A binder for this site must cover exposed hydrophobic side chains that lie among lysines and other polar groups, without burying a charge that has no partner. The target is a metal-dependent HD superfamily phosphohydrolase from Flavobacteriales. All structures and binding effects here are computed, not measured.

Target sequence: MDLNFIFSDLISKYSNNEKLILDYWKEIEKNYSQKSRKYHNLSHLENMILELENVKKEISDYNVMLFSVFYHDIIYKATAKDNEEKSAEIAKTRLEKLNISDDRISKIYNQILATKSHKRSDDSDTNFLLDADLAILGKDWKVYENYIHQIRKEYAIYPDFLYNSGRKKALTHFLEFDEIFKTNYFKEKYEKIARENIQKEISML

Starting minibinder: MTITYYFEGDELNFSFDDDEEAGEISPRSKYYIVEQDDDEDLSFTEEELREAAQNLYDYLFNGEDLEFF

Structure prediction before any mutation:
């Protein structure tokens, strides 16, 4: 998958400024290529886009969705509590320079904010974004186990007792939902395996 | 590399193994040691360490929970 092409093509629909398009892509690439990003990197974006392609016909505004994917983790610090808020602000600031309506920018902003808690939204497109972000939970155990190791490395600054507590809290948060996945496609595909994977990881914490 | 978080009174501090600023720790200091993986991708800025120290303090003394995903 060529994320540079996908992103540059997306931006080009809203701007003719070739230097701006290149600069915005360089910013995306730089942030998602930070050495500490063992999971929250360009591969995470690729996987989300692959998941969303399976439901593209059910998405009302796919270009808004792609903007939300590229920007939702652009700010990511293991020690911060406001990553999603900062990511949404960056998205808003960058997109305000494009020929894209304030209404659509507001949708992107709110979609990014929704990735903080992954609670069900009244907006169907938001729920597809949330489900694509959570799809990793429902992968085969070997893939999920690799994700476990990637996340532990991203939080390497914390000792095991703090990490295990915080990881268990996050995983328990997902199990408390009646349904982890909000949309029919993702629920049918991932819900059962995700619950099995999460319960297995919690037993190891 | 080993990162040591320690207290001087109520102030939470940190040091690196190769950092001469890591003076003698008081016997009454609360501390813990975080060992980094040998992977060179794991270097941390001072800002990150201060934020981590604050989060650890809040967890230990203010009953604040963290979530990692």
């Amino acid at each position: 998958m060529d994320l540079n092409f996908i992103f540059s093509d997306l931006i080009s629909k809203y701007s003719n400024n070739e230097k701006l398009i290149l600069d915005y892509w360089k910013e995306i690439e730089k942030n998602y290529s930070q050495k500490s990003r063992k999971y929250h990197n360009l591969s995470h974006l690729e996987n989300m886009i692959l998941e969303l392609e399976n439901v593209k016909k059910e998405i009302s505004d796919y270009n808004v969705m792609l903007f939300s994917v590229f920007y939702h983790d652009i700010i990511y610090k293991a020690t911060a509590k406001d990553n999603e808020e900062k990511s949404a602000e960056i998205a808003k600031t960058r997109l305000e320079k494009l020929n894209i309506s304030d209404d659509r920018i507001s949708k992107i902003y709110n979609q990014i904010l929704a990735t903080k808690s992954h609670k069900r939204s009244d907006d169907s497109d938001t729920n597809f974004l949330l489900d694509a972000d959570l799809a990793i939970l429902g992968k085969d155990w070997k893939v999920y186990e690799n994700y476990i190791h990637q996340i532990r490395k991203e939080y390497a600054i914390y000792p095991d007792f703090l990490y295990n507590s915080g990881r268990k809290k996050a995983l328990t948060h997902f199990l408390e939902f009646d349904e982890i996945f909000k949309t029919n496609y993702f629920k049918e595909k991932y819900e059962k395996i995700a619950r099995e994977n999460i319960q297995k990881e919690i037993s190891m914490l | 590399m080993t990162i040591t978080y320690y207290f001087e009174g109520d102030e939470l501090n940190f040091s690196f193994d190769d950092d001469e600023e890591a003076g003698e720790i008081s016997p009454r200091s609360k501390y813990y040691i975080v060992e980094q993986d040998d992977d060179e991708d794991l270097s941390f800025t001072e800002e990150e360490l201060r934020e981590a120290a604050q989060n650890l303090y809040d967890y230990l003394f203010n009953g604040e929970d963290l979530e990692f995903f």

Each candidate edits the incumbent, the best binder so far, and is compared with it. Edited positions belong to the binder, and the residues they contact belong to the target.

## Candidate 1

What happens with E47A, L56Y and D65H? Together they are predicted to impair binding. On the binder's second helix, A47 gives up a salt bridge to K77, while Y56 keeps L162 but loses F161. In the C-terminal tail, H65 touches K169 without the old salt bridge. Any of these losses could contribute.

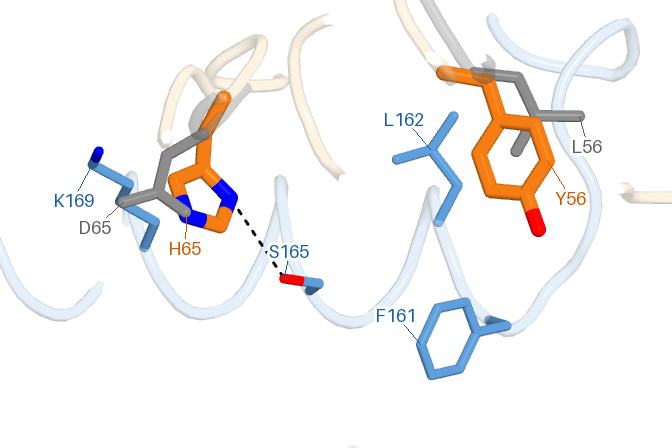
L56Y and D65H near target F161, L162 and K169, with old side chains gray, new ones orange and target residues blue. Dashes in these pictures mark polar contacts in a single prediction; the text goes by what most predictions agree on, which may be fewer bonds.

## Candidate 2

How do N55D, L56D and E67Q fare? By the model, this candidate is far less likely to bind, and it cannot be placed reliably. N55 had hydrogen-bonded to Y158 and the T79 backbone, and E67 lay against K169 and A170. Putting a carboxylate where L56 covered F161 and L162 is plausibly costly.

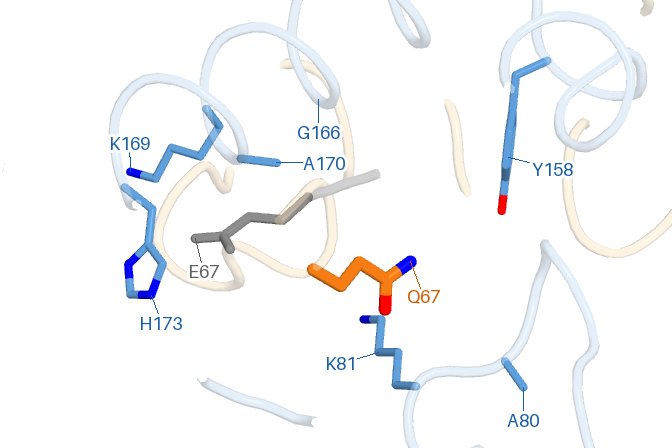
E67Q, laid onto the incumbent's pose, near target K169, A170 and H173.

## Candidate 3

What follows from A52L, N55H and F68K? They are predicted to impair binding, and the binder's position becomes uncertain. Leucine may crowd I157 and Y158, histidine may disrupt N55's hydrogen bonds, and lysine brings charge where the tail's F68 met Y155, Y158 and Y163.

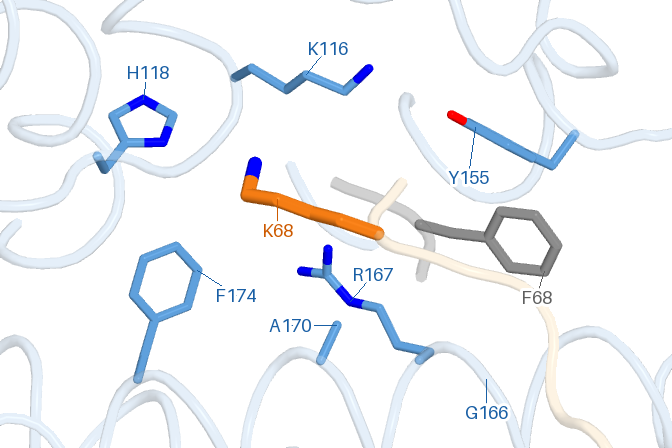
F68K near target Y155, G166 and R167.

## Candidate 4

Where do D41E, D58P and D65P lead? They are predicted to impair binding severely, leaving no dependable pose. D41 and D58 only grazed K35 and K81, but proline at 58 may distort the second helix. Proline at 65 cannot replace the salt bridge to K169.

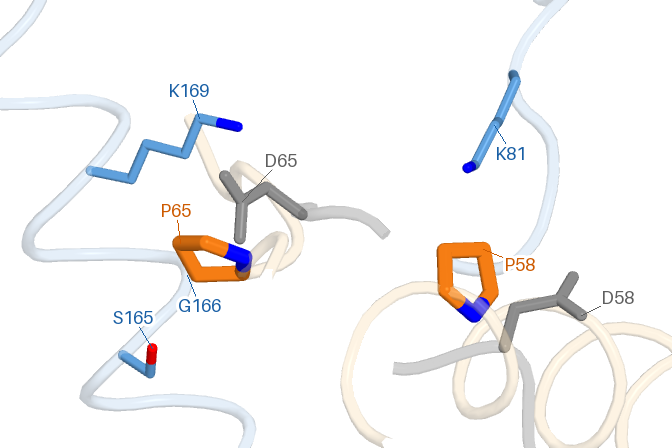
D58P and D65P near target K81 and K169.

## Candidate 5

What about A52R, E64D and L66I? The model makes this candidate less likely to bind. R52 adds P159 and a hydrogen bond to the I157 backbone, yet binder V34 loses P159 and binder Y59 loses F161, suggesting displacement. The shorter D64 loses its salt bridge to K81, while I66 retains L162.

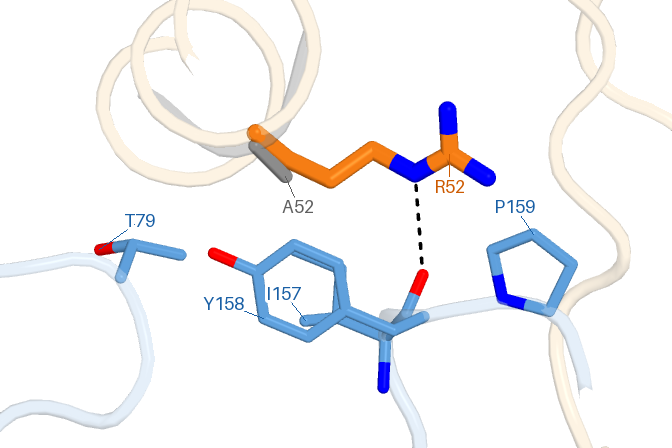
A52R near target I157, Y158 and P159.

## Candidate 6

What do D39A and F69Y do? Predicted binding is essentially unchanged. Loop position 39 has no steady partner before or after. The terminal ring leaves H118, L134, L137 and Y147, keeps F174, and gains A170 and a hydrogen bond to H173. Its original seat appears dispensable.

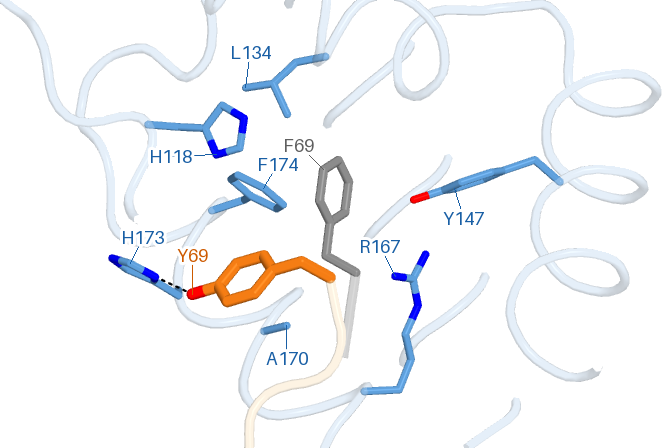
F69Y near target H118, A170, H173 and F174.

## Candidate 7

How does the design respond to E51I, L66M and F68M? It is less likely to bind, by the model. I51 still touches T79 but forfeits the hydrogen bond to it and the salt bridge to K77. M66 spreads onto Y155, Y158 and Y163, while M68 lacks F68's backbone hydrogen bonds to G166 and R167. The added packing apparently fails to repay these losses.

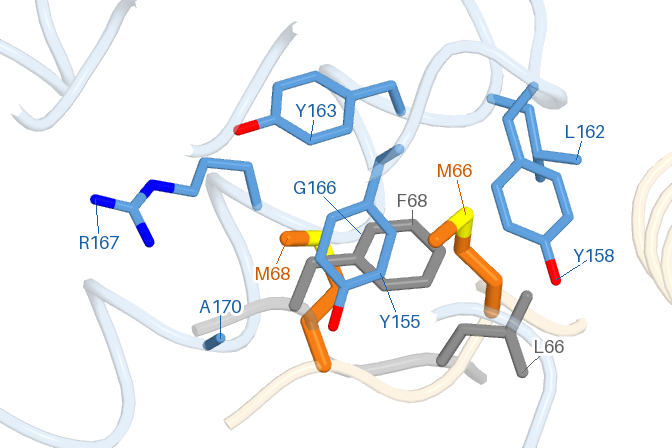
L66M and F68M near target Y155, Y158, Y163 and G166.

## Candidate 8

What comes of E48D, L49I and D65E? They are predicted to improve binding, and this candidate becomes the incumbent. On the second helix, D48 forms a new salt bridge to K77, while I49 withdraws from I157. The longer E65 keeps its salt bridge to K169 and adds a hydrogen bond to S165. Better-placed acids may explain the gain.

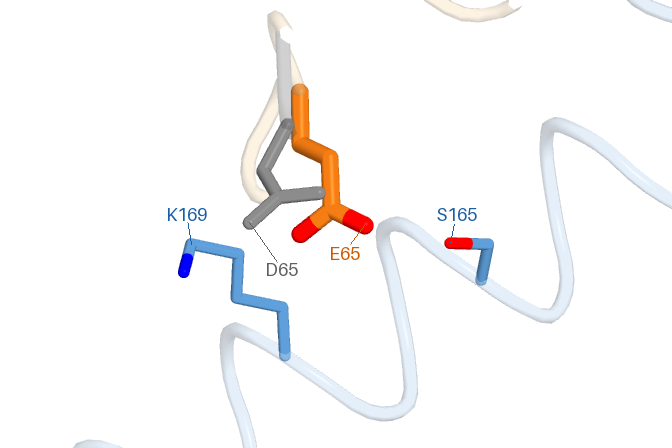
D65E near target S165 and K169.

## Candidate 9

What is the effect of Q36I and D41S? The model finds this candidate more likely to bind, so both edits carry forward. On the third strand, Q36 only brushed A156, whereas I36 rests against A156 and I157. S41 surrenders a salt bridge to K35, which makes the new hydrophobic contact the likelier source of the gain.

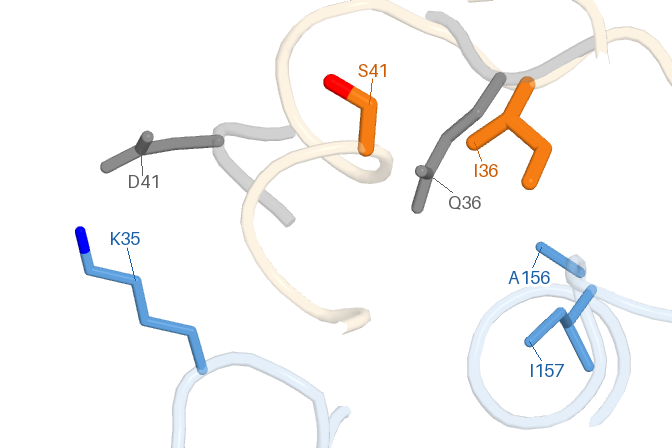
Q36I and D41S near target K35, A156 and I157.

## Candidate 10

How do E40K and L56F compare with the incumbent? They are predicted to impair binding sharply. K40 loses contact with K153, perhaps through repulsion. F56 keeps P159, F161 and L162, but binder N55 stops packing against Y158 and binder L60 leaves F161. The larger ring may unsettle the helix.

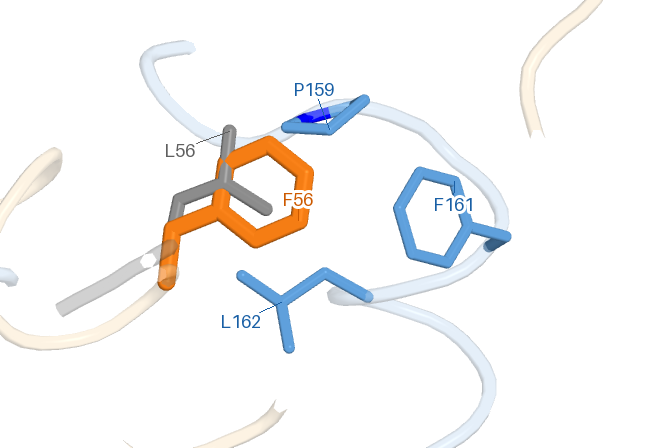
L56F near target P159, F161 and L162.

## Candidate 11

What results from Y5W, A52Y and E65Q? This candidate is much less likely to bind, by the model. On the first strand, W5 loses tyrosine's hydrogen bond to the I157 backbone. Y52 reaches P159 while binder V34 loses Y158 and P159, again suggesting crowding. Neutral Q65 makes hydrogen bonds but no salt bridge to K169.

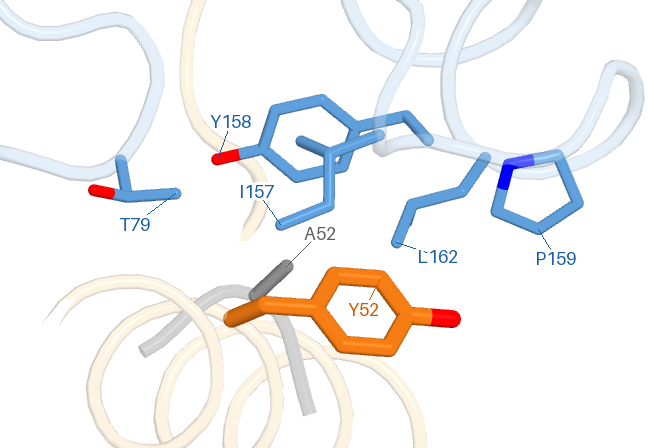
A52Y near target I157, Y158 and P159.

## Candidate 12

How do E40D, L42D and F69R turn out? They are predicted to improve binding and are all retained. D40 trades contact with K153 for a salt bridge to K38, and position 42, previously unengaged, pairs with K35. R69 gives up the ring's hydrophobic packing and only skims the target. The loop's new charge pairs are a plausible cause.

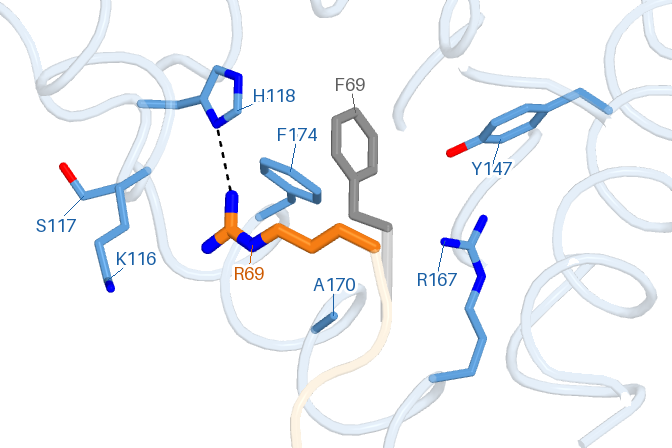
F69R near target H118, Y147, R167 and F174.

## Candidate 13

What happens with I25V, S43A and L66E? The model sees little change in binding, so the incumbent stays. Position 25 remains off the interface, and A43 adds K35 to its contact with S36. E66 keeps L162 and pairs with K81, but binder E64 loses that same lysine, so one salt bridge replaces another.

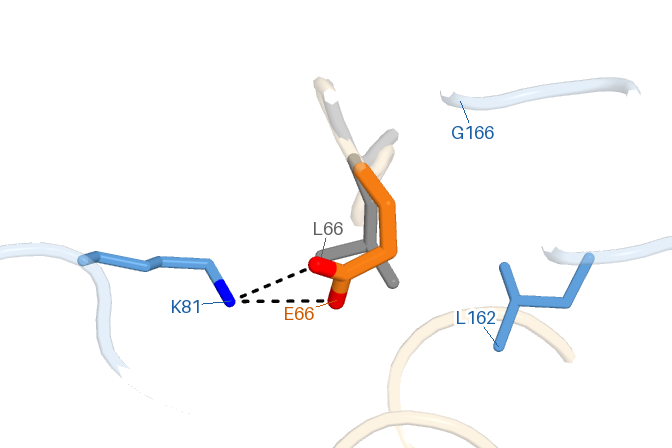
L66E near target K81 and L162.

## Candidate 14

What if F14W accompanies S43A and L66E? This combination is predicted to improve binding and becomes the incumbent. A43 and E66 make the same contacts as in the previous candidate, which differs only at positions 14 and 25. Neither has a steady target partner, so direct contacts do not explain the gain.

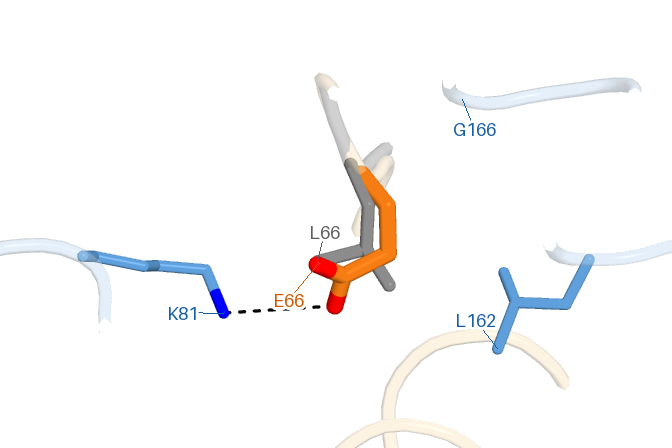
L66E near target K81, L162 and G166.

## Candidate 15

Where do D39K, E67T and R69G leave the design? It is about as likely to bind, by the model, and the edits are not kept. K39 loses a backbone hydrogen bond to K35 and approaches the like-charged K153. T67 keeps A170 but loses H173. G69 leaves F174 and switches its backbone hydrogen bond from R167 to Y155. These positions appear tolerant.

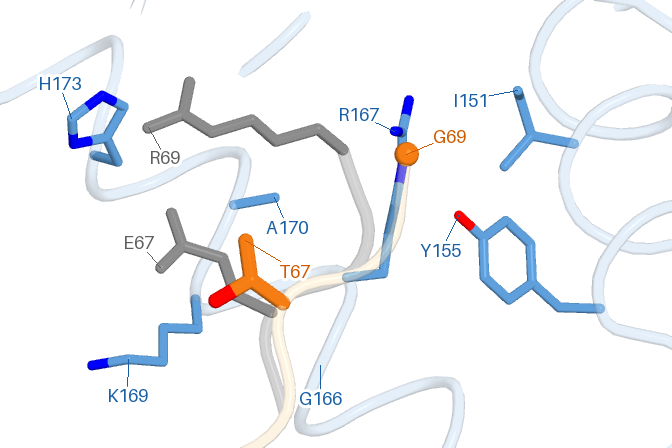
E67T and R69G near target Y155, R167, A170 and H173.

## Candidate 16

What do L56R, Y59W and E65R bring? They are predicted to impair binding greatly. R56 loses P159 and F161, and W59 loses F161 and the hydrogen bond to S165. R65 puts positive charge where an acid paired with K169. Both hydrophobic coverage and charge matching appear to suffer.

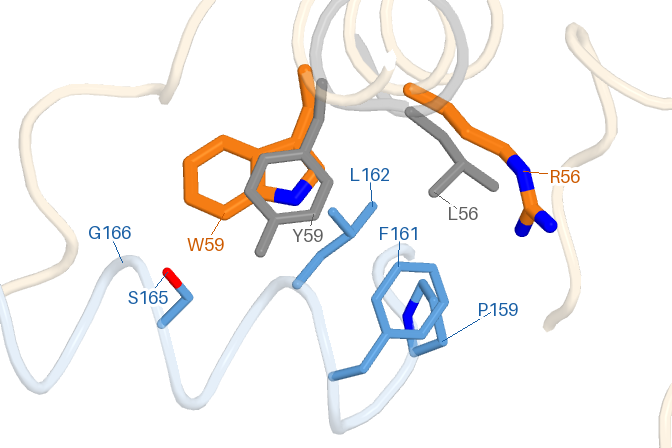
L56R and Y59W near target P159, F161, L162 and S165.

## Candidate 17

How do D39A and F44Y perform? Predicted binding holds level, and the incumbent stands. A39 preserves the hydrogen bond to K35, which uses the binder's backbone. Y44 keeps S36, A156 and I157 and adds hydrogen bonds to the backbone of K153 and E154. These may merely replace bonds to water.

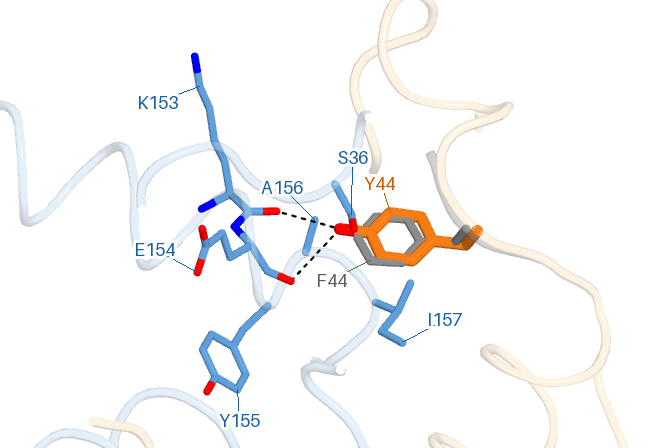
F44Y near target K153, E154, A156 and I157.

## Candidate 18

What follows from Y32K, F44M and E67Q? The model makes this candidate far less likely to bind. On the third strand, K32 exchanges packing against F161 for a salt bridge to D160. M44 retains only I157, and Q67 loses H173. Since T67 lost H173 in a candidate that held level, removing the aromatic rings is the likelier cause.

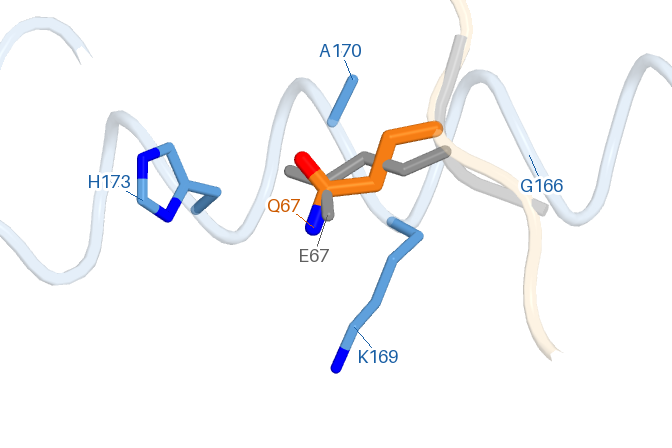
E67Q near target K169, A170 and H173.

## The resulting design

Candidate 14 is the best overall. It carries F14W, Q36I, E40D, D41S, L42D, S43A, E48D, L49I, D65E, L66E and F69R. By the model, it is far more likely to bind than the starting design, and its interface is predicted with confidence.

Final sequence: MTITYYFEGDELNWSFDDDEEAGEISPRSKYYIVEIDDDDSDAFTEEDIREAAQNLYDYLFNGEEEEFR

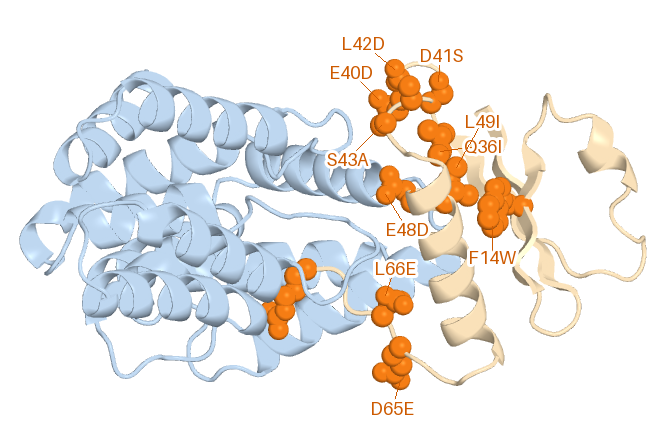
The final complex, with the target pale blue, the binder pale orange and side chains that differ from the start as orange spheres.

## What the predictions favor

The predictions favor close hydrophobic coverage of the target's surface from A156 to L162. The binder supplies aromatic rings at 32, 44 and 59, branched side chains at 34 and 36, a small alanine at 52 and leucine at 56. Binder F68 sits among target Y155, Y158 and Y163, with backbone hydrogen bonds to G166 and R167. Binder Y5, N55 and Y59 add hydrogen bonds to the target's I157 backbone, T79 backbone and S165, respectively.

Around this core, the predictions favor acids facing the target's lysines: binder 40 with K38, 42 with K35, 48 and 51 with K77, 66 with K81, and 65 with K169. Binder positions 39 and 69 appear permissive.

The changes to avoid are bulk at binder position 52, rings or charges at 56, loss of the ring at 32, 44 or 68, loss of the acid at 65, and proline in the second helix. Because edits always came in groups, these preferences are inferences from the combinations tried.